Nanobody edits against a Jeotgalibaca DUF503 domain-containing protein

The target, a DUF503 domain-containing protein from Jeotgalibaca: MAFVTVEISMRLFDSFSLKDKRSIVKSILKKMHNRYNASLAEVGFQEMINQSQLAVAVASQSKLIAQQTVEMIIRDMENLYEVEIYDLSYD

The starting nanobody binder, numbered sequentially along its chain: DVQLVESGGGVVQPGGSLRLSCVASGYTVGGFLLGWYRQAPGKEREKVAHISTLGDIDYADSAKGRFTISRDESKNTVYLQMNSLRPEDTAAYYCRAISLERARIYWGQGTLVTVSS

The two are predicted to dock like this:
């Protein structure tokens, strides 16, 4: 399959309200979509100020390339945002 | 049964150098998104450097120009060469490995770096 789907769980360190959290998450979703043409949505911890779980789906020419794209997404999340990714799971 | 073991921490004077090593077992280091992280007393853990499965490298601003991440697949090891050390680099340093193949995140136990005169 030329798809990768993964759920990513993260802590957010610069979030002090649900409004802050939702703004940070919205920014992440938009930026990763724009940079990588990835489909992303928040799927867990929606009511938590300092955590989020995102579903990420990438289609590419091969599974290897799709995995490499998800690696770049993970790196960018931690490079551009004050977050720590602490769990991954496949759907 | 993946394990990451850091070593190379210690006490060093300002301006000095250290090389941290993280030896992996149970999986090849070339299959990981690898990183070094640090946590100073009373602070949140922060990223220092990443190296991807393709060898793409990122550094935190605080590390640029002074630290170098590298890996040696023959020794199944990732390194952090730290030069021009400053007191603010004092922290516990941790190796983290992410396998998308396995959907797993692994952490080492940490190695302590102290920079003091």
């Amino acid at each position: 399959m030329a798809f990768v789907t993964v759920e990513i769980s993260m802590r957010l360190f610069d979030s002090f309200s649900l409004k802050d959290k939702r703004s940070i998450v919205k920014s992440i979703l938009k930026k990763m979509h724009n940079r990588y043409n990835a489909s992303l949505a928040e799927v867990g911890f929606q009511e938590m100020i300092n955590q989020s779980q995102l579903a990420v789906a990438v289609a590419s020419q091969s599974k290897l390339i799709a995995q490499q794209t998800v690696e770049m997404i993970i790196r960018d999340m931690e490079n551009l945002y004050e977050v720590e990714i602490y769990d991954l799971s496949y759907d | 049964d993946v394990q990451l073991v850091e070593s190379g921490g210690g006490v060093v004077q300002p301006g000095g150098s250290l090389r941290l090593s993280c030896v992996a077992s149970g999986y090849t280091v070339g299959g990981f998104l690898l990183g070094w992280y640090r946590q100073a007393p009373g602070k949140e853990r922060e990223k220092v450097a990443h190296i991807s499965t393709l060898g793409d490298i990122d550094y935190a601003d605080s590390a640029k120009g002074r630290f170098t991440i590298s890996r040696d697949e023959s020794k199944n090891t990732v390194y952090l060469q730290m030069n021009s050390l400053r007191p603010e680099d004092t922290a516990a340093y941790y190796c983290r490995a992410i396998s998308l193949e396995r959907a797993r995140i692994y952490w080492g136990q940490g190695t302590l770096v102290t920079v003091s005169s």

All structures and outcomes here are unverified predictions, computed rather than measured.

Round 1. Problem: Which direction does predicted binding move with L33H, I57L and D58E? Solution: Sharply downward. In CDR1, H33 gains a hydrogen bond to target E78 but gives up leucine's contacts with target E71 and I74. In CDR2, the longer E58 loses aspartate's salt bridge to target R75, so equal charge is no guarantee of equal fit. Position 57 hardly participates. The starting design stays.

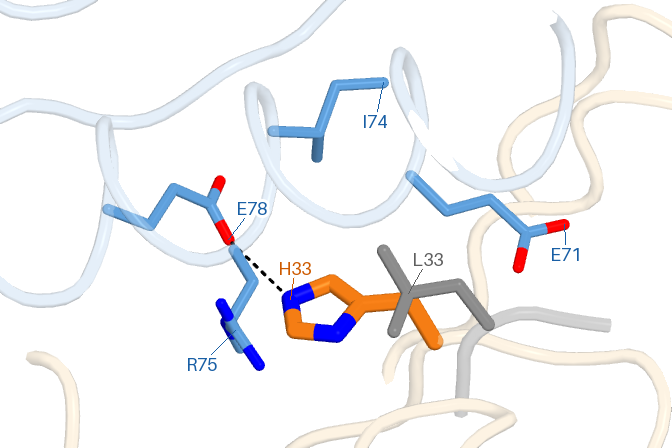
L33H near target E71, I74, R75 and E78, with the old side chain gray, the new one orange and target residues blue. The close-ups each come from a single predicted structure, whose polar contacts are dashed; a bond that most other predictions lack is treated as absent in the text.

Round 2. Problem: Does the L33P, I105L variant lose predicted affinity? Solution: Yes, a great deal, so it is dropped. Of leucine's partners on the target helix, P33 keeps only E71, and proline may also strain the binder's backbone. In CDR3, L105 still lies along the target strand at I85, Y86 and L88 but leaves D87. The framework salt bridge from R45 to target E84 also disappears.

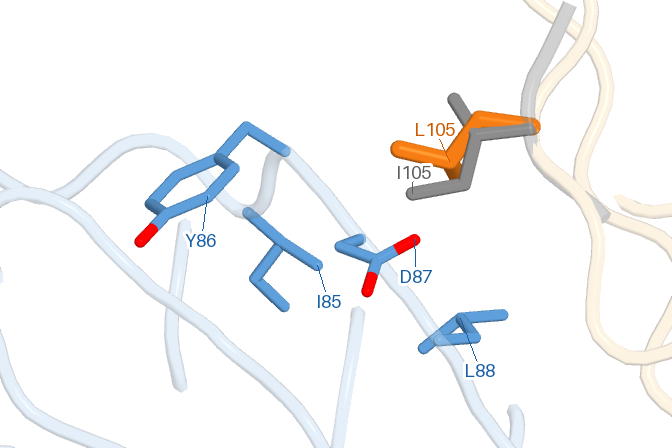
I105L beside target I85, Y86, D87 and L88.

Round 3. Problem: May I ask whether D58E with A103I is bad news for predicted binding? Solution: Yes, it is bad news, and neither is kept. E58 touches target R75 and N79 without aspartate's salt bridge or hydrogen bond. In CDR3, I103 adds target V6 to alanine's contacts, but binder L100 loses its backbone hydrogen bond to target Y90. The lost polar bonds may outweigh the added packing.

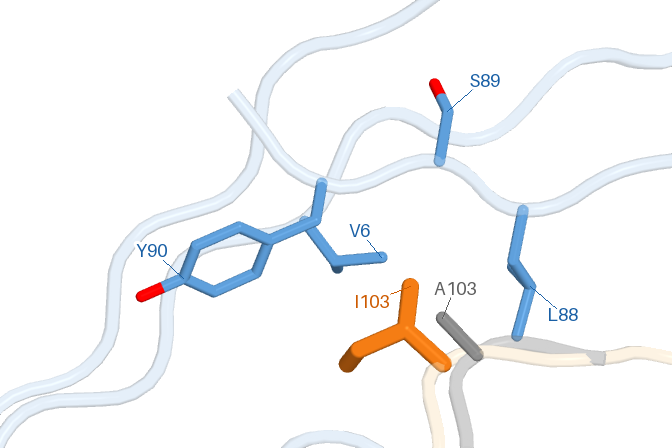
A103I among target V6, L88, S89 and Y90.

Round 4. Problem: Where does predicted binding go with T53V and L100G? Solution: Far downward, and the complex can no longer be placed reliably. Valine lacks the hydroxyl that lets T53, in CDR2, hydrogen-bond to target E71. Glycine removes the CDR3 side chain that covered target Q67, V70 and E71. Either loss could be responsible, and both edits are discarded.

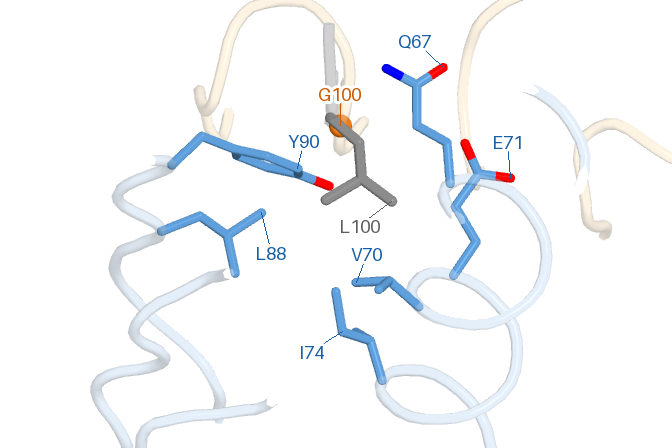
L100G with target Q67, V70, E71, I74, L88 and Y90.

Round 5. Problem: Do D58N and E101Y cost predicted affinity? Solution: Yes, heavily, and both are dropped. Asparagine is about the size of aspartate but uncharged, and N58 loses the salt bridge to target R75 and the hydrogen bond to target N79. Position 101 in CDR3 only grazes the target either way, which makes position 58 the likelier cause.

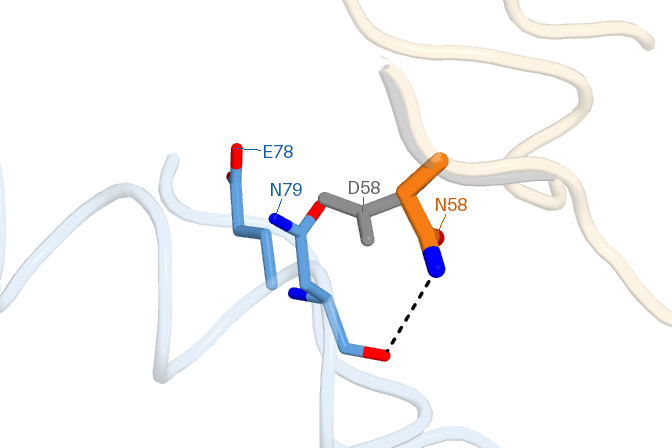
D58N near target E78 and N79, with the old binder laid onto the new pose.

Round 6. Problem: Are D56Q and L100Y bad news for modelled binding? Solution: Yes, very bad news. In CDR2, Q56 reduces a salt bridge with target R75 to a hydrogen bond. Y100 leaves target Q67 and reaches target I74 and L88, while binder L33 loses I74 and binder R45 loses target E84. The large ring may be displacing its neighbours. The starting design remains the best design so far.

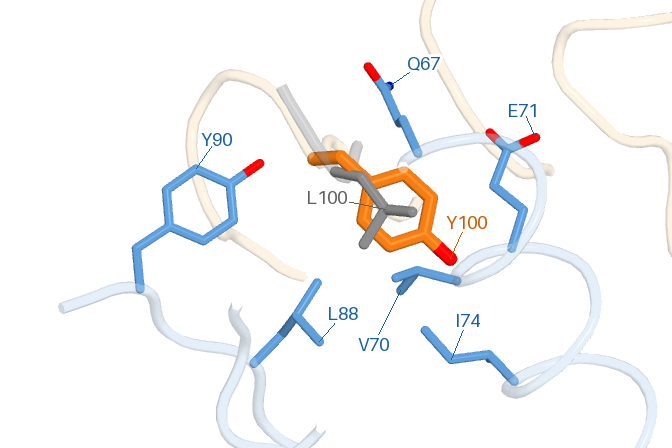
L100Y among target Q67, V70, E71, I74, L88 and Y90.

Round 7. Problem: Which way do T53I and S99V move predicted binding? Solution: Steeply downward, so neither stays. I53 keeps the backbone hydrogen bond to target E71, but its hydrocarbon side chain cannot bond to the carboxylate. In CDR3, position 99 loses only a faint contact with target L88. As in round 4, the missing hydroxyl is a plausible cause.

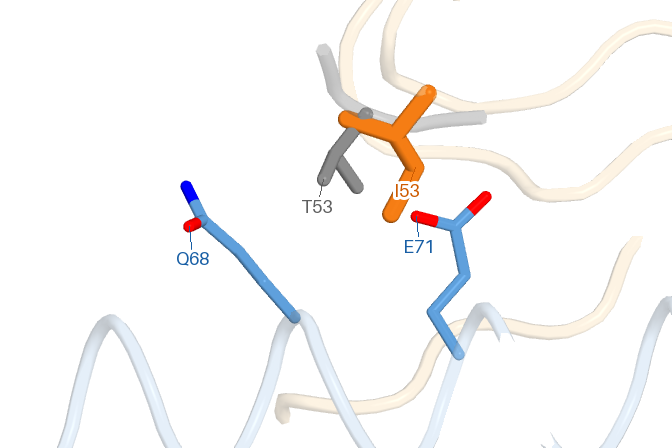
T53I beside target Q68 and E71.

Round 8. Problem: Does the D58T, I105L variant give up predicted affinity? Solution: Yes, affinity is lost, and the variant is set aside. T58 still hydrogen-bonds to target N79, but neither it nor binder D56 now forms a salt bridge with target R75. L105 slips off target L88. In both its appearances, leucine covers less of this strand than isoleucine does.

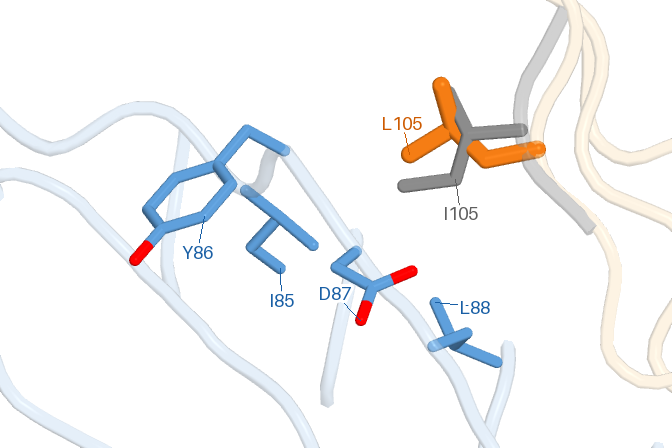
I105L along target I85, Y86, D87 and L88.

Round 9. Problem: Would you call D56L with L100I bad news for predicted binding? Solution: No, it is good news. L56 trades the salt bridge for packing against target M72 and R75, whose long side chains offer nonpolar surface. I100 keeps leucine's contacts, and binder E101 gains a backbone hydrogen bond to target Y90. The credit cannot be divided, and both edits enter the best design so far.

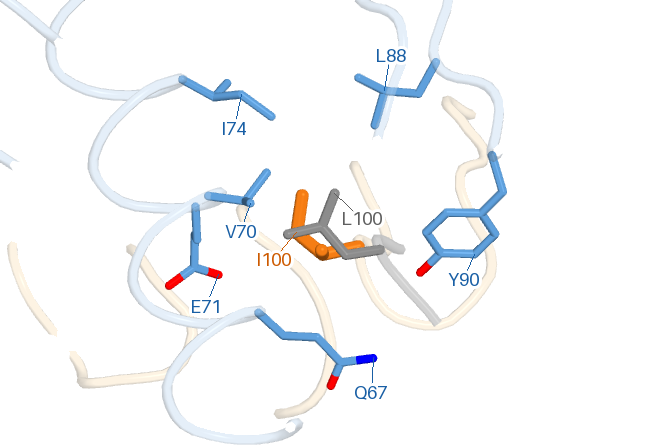
L100I among target Q67, V70, E71, I74, L88 and Y90.

Round 10. Problem: Which direction does predicted binding take with L33R, T53S and A103V? Solution: Neither; it stays about flat. R33 forms a salt bridge with target E78, but sits near the like charge of target R75 and leaves I74. S53 keeps threonine's hydrogen bonds to target E71 without its packing. V103 touches the same residues as alanine. Hydrogen bonds from binder K47, H50 and I100 are lost, so gains and losses may cancel. The round 9 design stays.

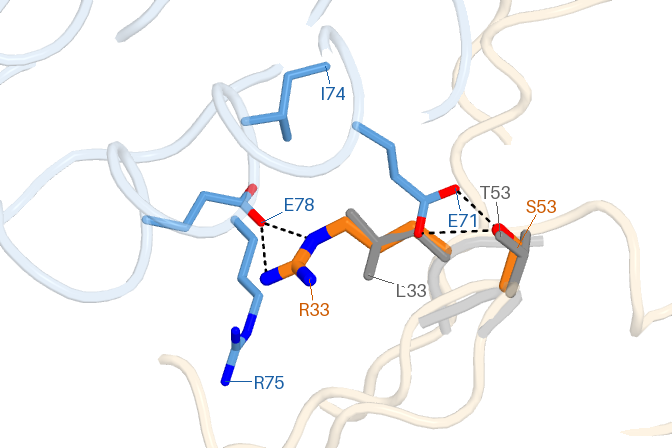
L33R and T53S near target E71, I74, R75 and E78.

Round 11. Problem: Is predicted affinity lost with L54R and R102E? Solution: Yes, severely, and the model finds no dependable binding arrangement. L54, in CDR2, rested against target Q68, where a long charged side chain may fit poorly. R102, in CDR3, only brushed target Y90, so its contacts say little about the effect of reversing its charge. Neither edit stays.

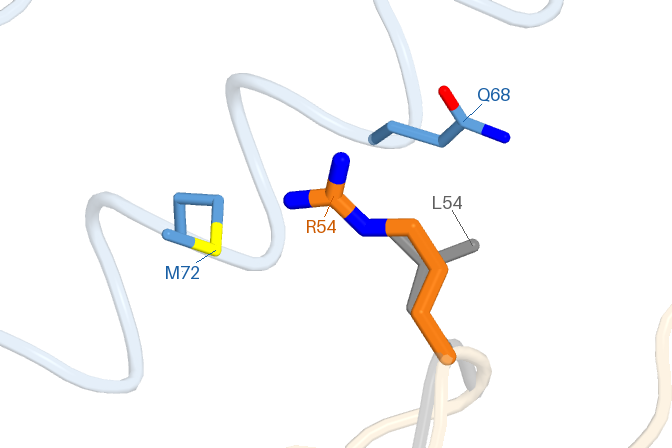
L54R near target Q68 and M72, with the variant laid onto the earlier design's pose.

Round 12. Problem: Do T53H and A103Q spell bad news for computed binding? Solution: Yes, very bad news, and both are dropped. H53 hydrogen-bonds to target Q68 and E71 but loses the backbone bond to E71. Q103 reaches target T5 and V6 while leaving L88 and S89, and binder I100 and E101 lose their backbone bonds to target Y90. The larger side chains seem to gain partners by shifting the loops.

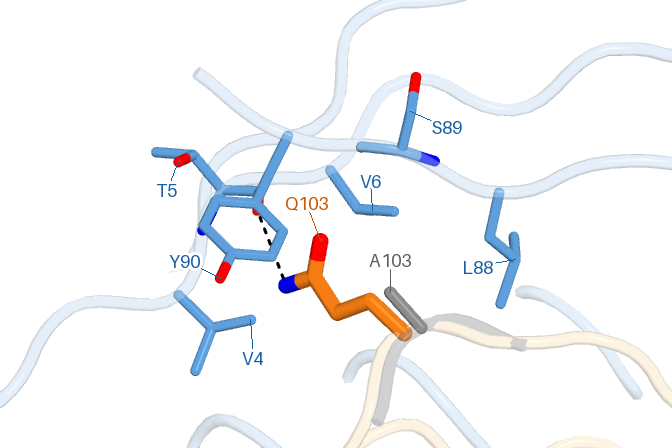
A103Q among target V4, T5, V6, L88, S89 and Y90.

Round 13. Problem: Where do L33R, I98L and A103V send predicted binding? Solution: Upward. R33 again pairs with target E78, and V103 keeps alanine's partners. In CDR3, L98 settles against target I74 and L88, which isoleucine hardly reached, and binder I100 also meets I74. The backbone bonds to target Y90 are lost. Compared with round 10, this variant has L98 and retains T53, so either or both may explain its advantage. All three edits join the best design so far.

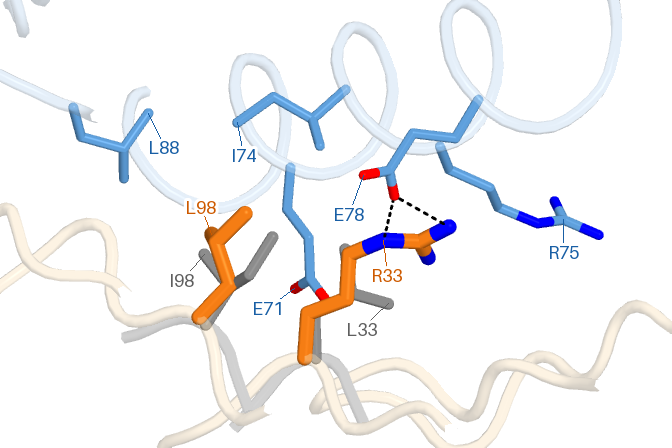
L33R and I98L near target E71, I74, R75, E78 and L88.

Round 14. Problem: Does the L54S, V103S variant lose modelled affinity? Solution: Yes, a great deal, and its placement becomes uncertain. Small polar serines replace the leucine against target Q68 and the valine against target L88, S89 and Y90. Losing nonpolar surface in both CDR2 and CDR3 probably loosens the fit. The round 13 design stays.

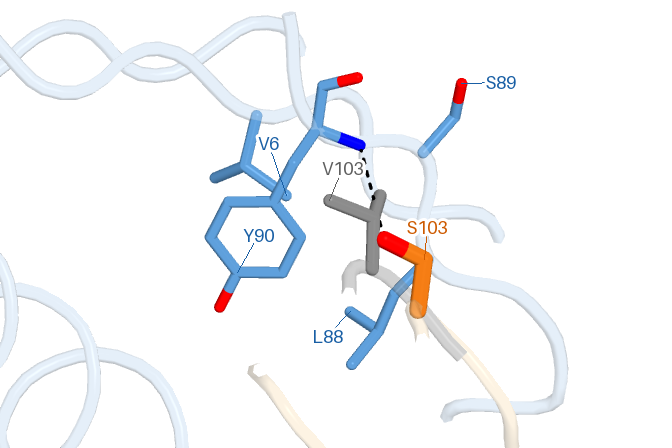
V103S with target V6, L88, S89 and Y90.

Round 15. Problem: May I ask whether L54T, L56E and I105F are bad news for predicted binding? Solution: Yes, very bad news, with no trustworthy complex to inspect. T54 offers target Q68 less surface, E56 puts charge where leucine met target M72, and F105 may be too bulky for the target strand around Y86. These explanations are conjecture, and none of the edits is kept.

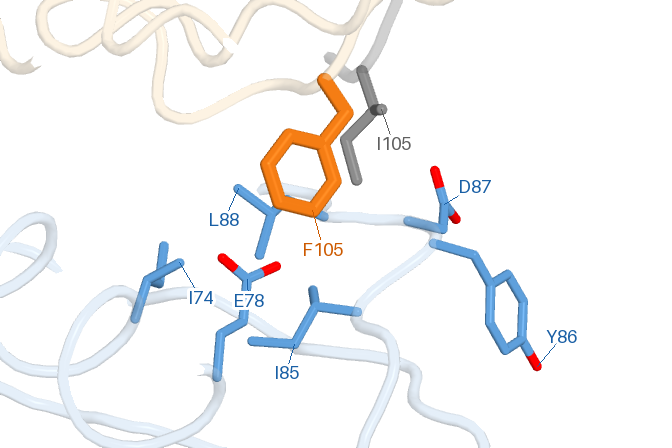
I105F with target I74, E78, I85, Y86, D87 and L88.

Round 16. Problem: Which direction does predicted binding move with R33A, H50R and S52N? Solution: Sharply downward, so all are discarded. A33 loses the salt bridge to target E78 and scarcely reaches E71. In CDR2, R50 takes over that bridge and hydrogen-bonds to target N79, while N52 stays peripheral. Binder K47, D58 and I100 each lose a contact. Supplying the charge from position 50 apparently cannot make up for these losses.

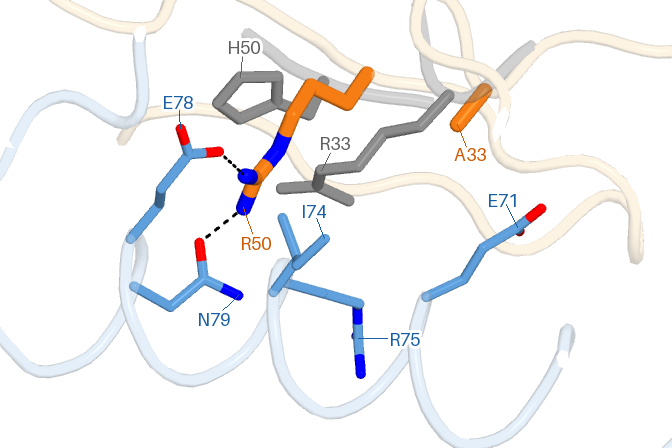
R33A and H50R near target E71, I74, R75, E78 and N79.

The overall best is the round 13 design, which carries L33R, D56L, I98L, L100I and A103V and is predicted to bind far better than the start: DVQLVESGGGVVQPGGSLRLSCVASGYTVGGFRLGWYRQAPGKEREKVAHISTLGLIDYADSAKGRFTISRDESKNTVYLQMNSLRPEDTAAYYCRALSIERVRIYWGQGTLVTVSS

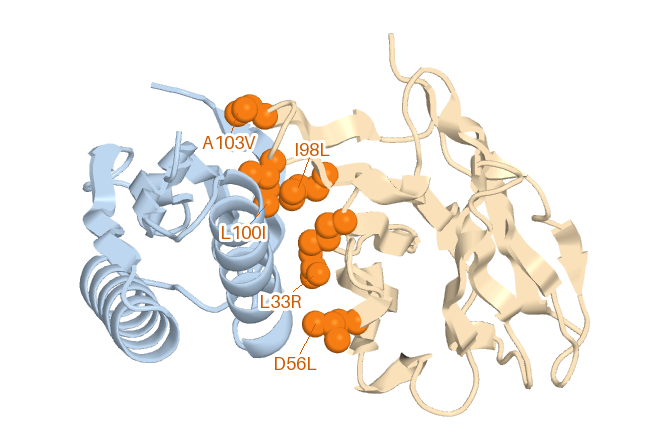
The whole final complex, with the target pale blue, the binder pale orange and the side chains that differ from the start as orange spheres.

What does this target want from a binder? Along its helix, the predictions favor matched polar partners: binder T53 for target E71, D58 for target R75, and R33, Y37 and R96 around target E78. Binder R45 adds a salt bridge to target E84.

Elsewhere they favor medium-sized aliphatic side chains. Binder L54 and L56 cover target Q68 and M72, L98 and I100 cover target V70, I74 and L88 between them, and V103 and I105 follow the target from I85 to Y90.

Since edits always came in groups, the cautions are inferences. The predictions argue against losing the hydroxyl at binder position 53, replacing L54, D58 or I105, putting glycine or an aromatic ring at 100, and placing polar or larger side chains at 103.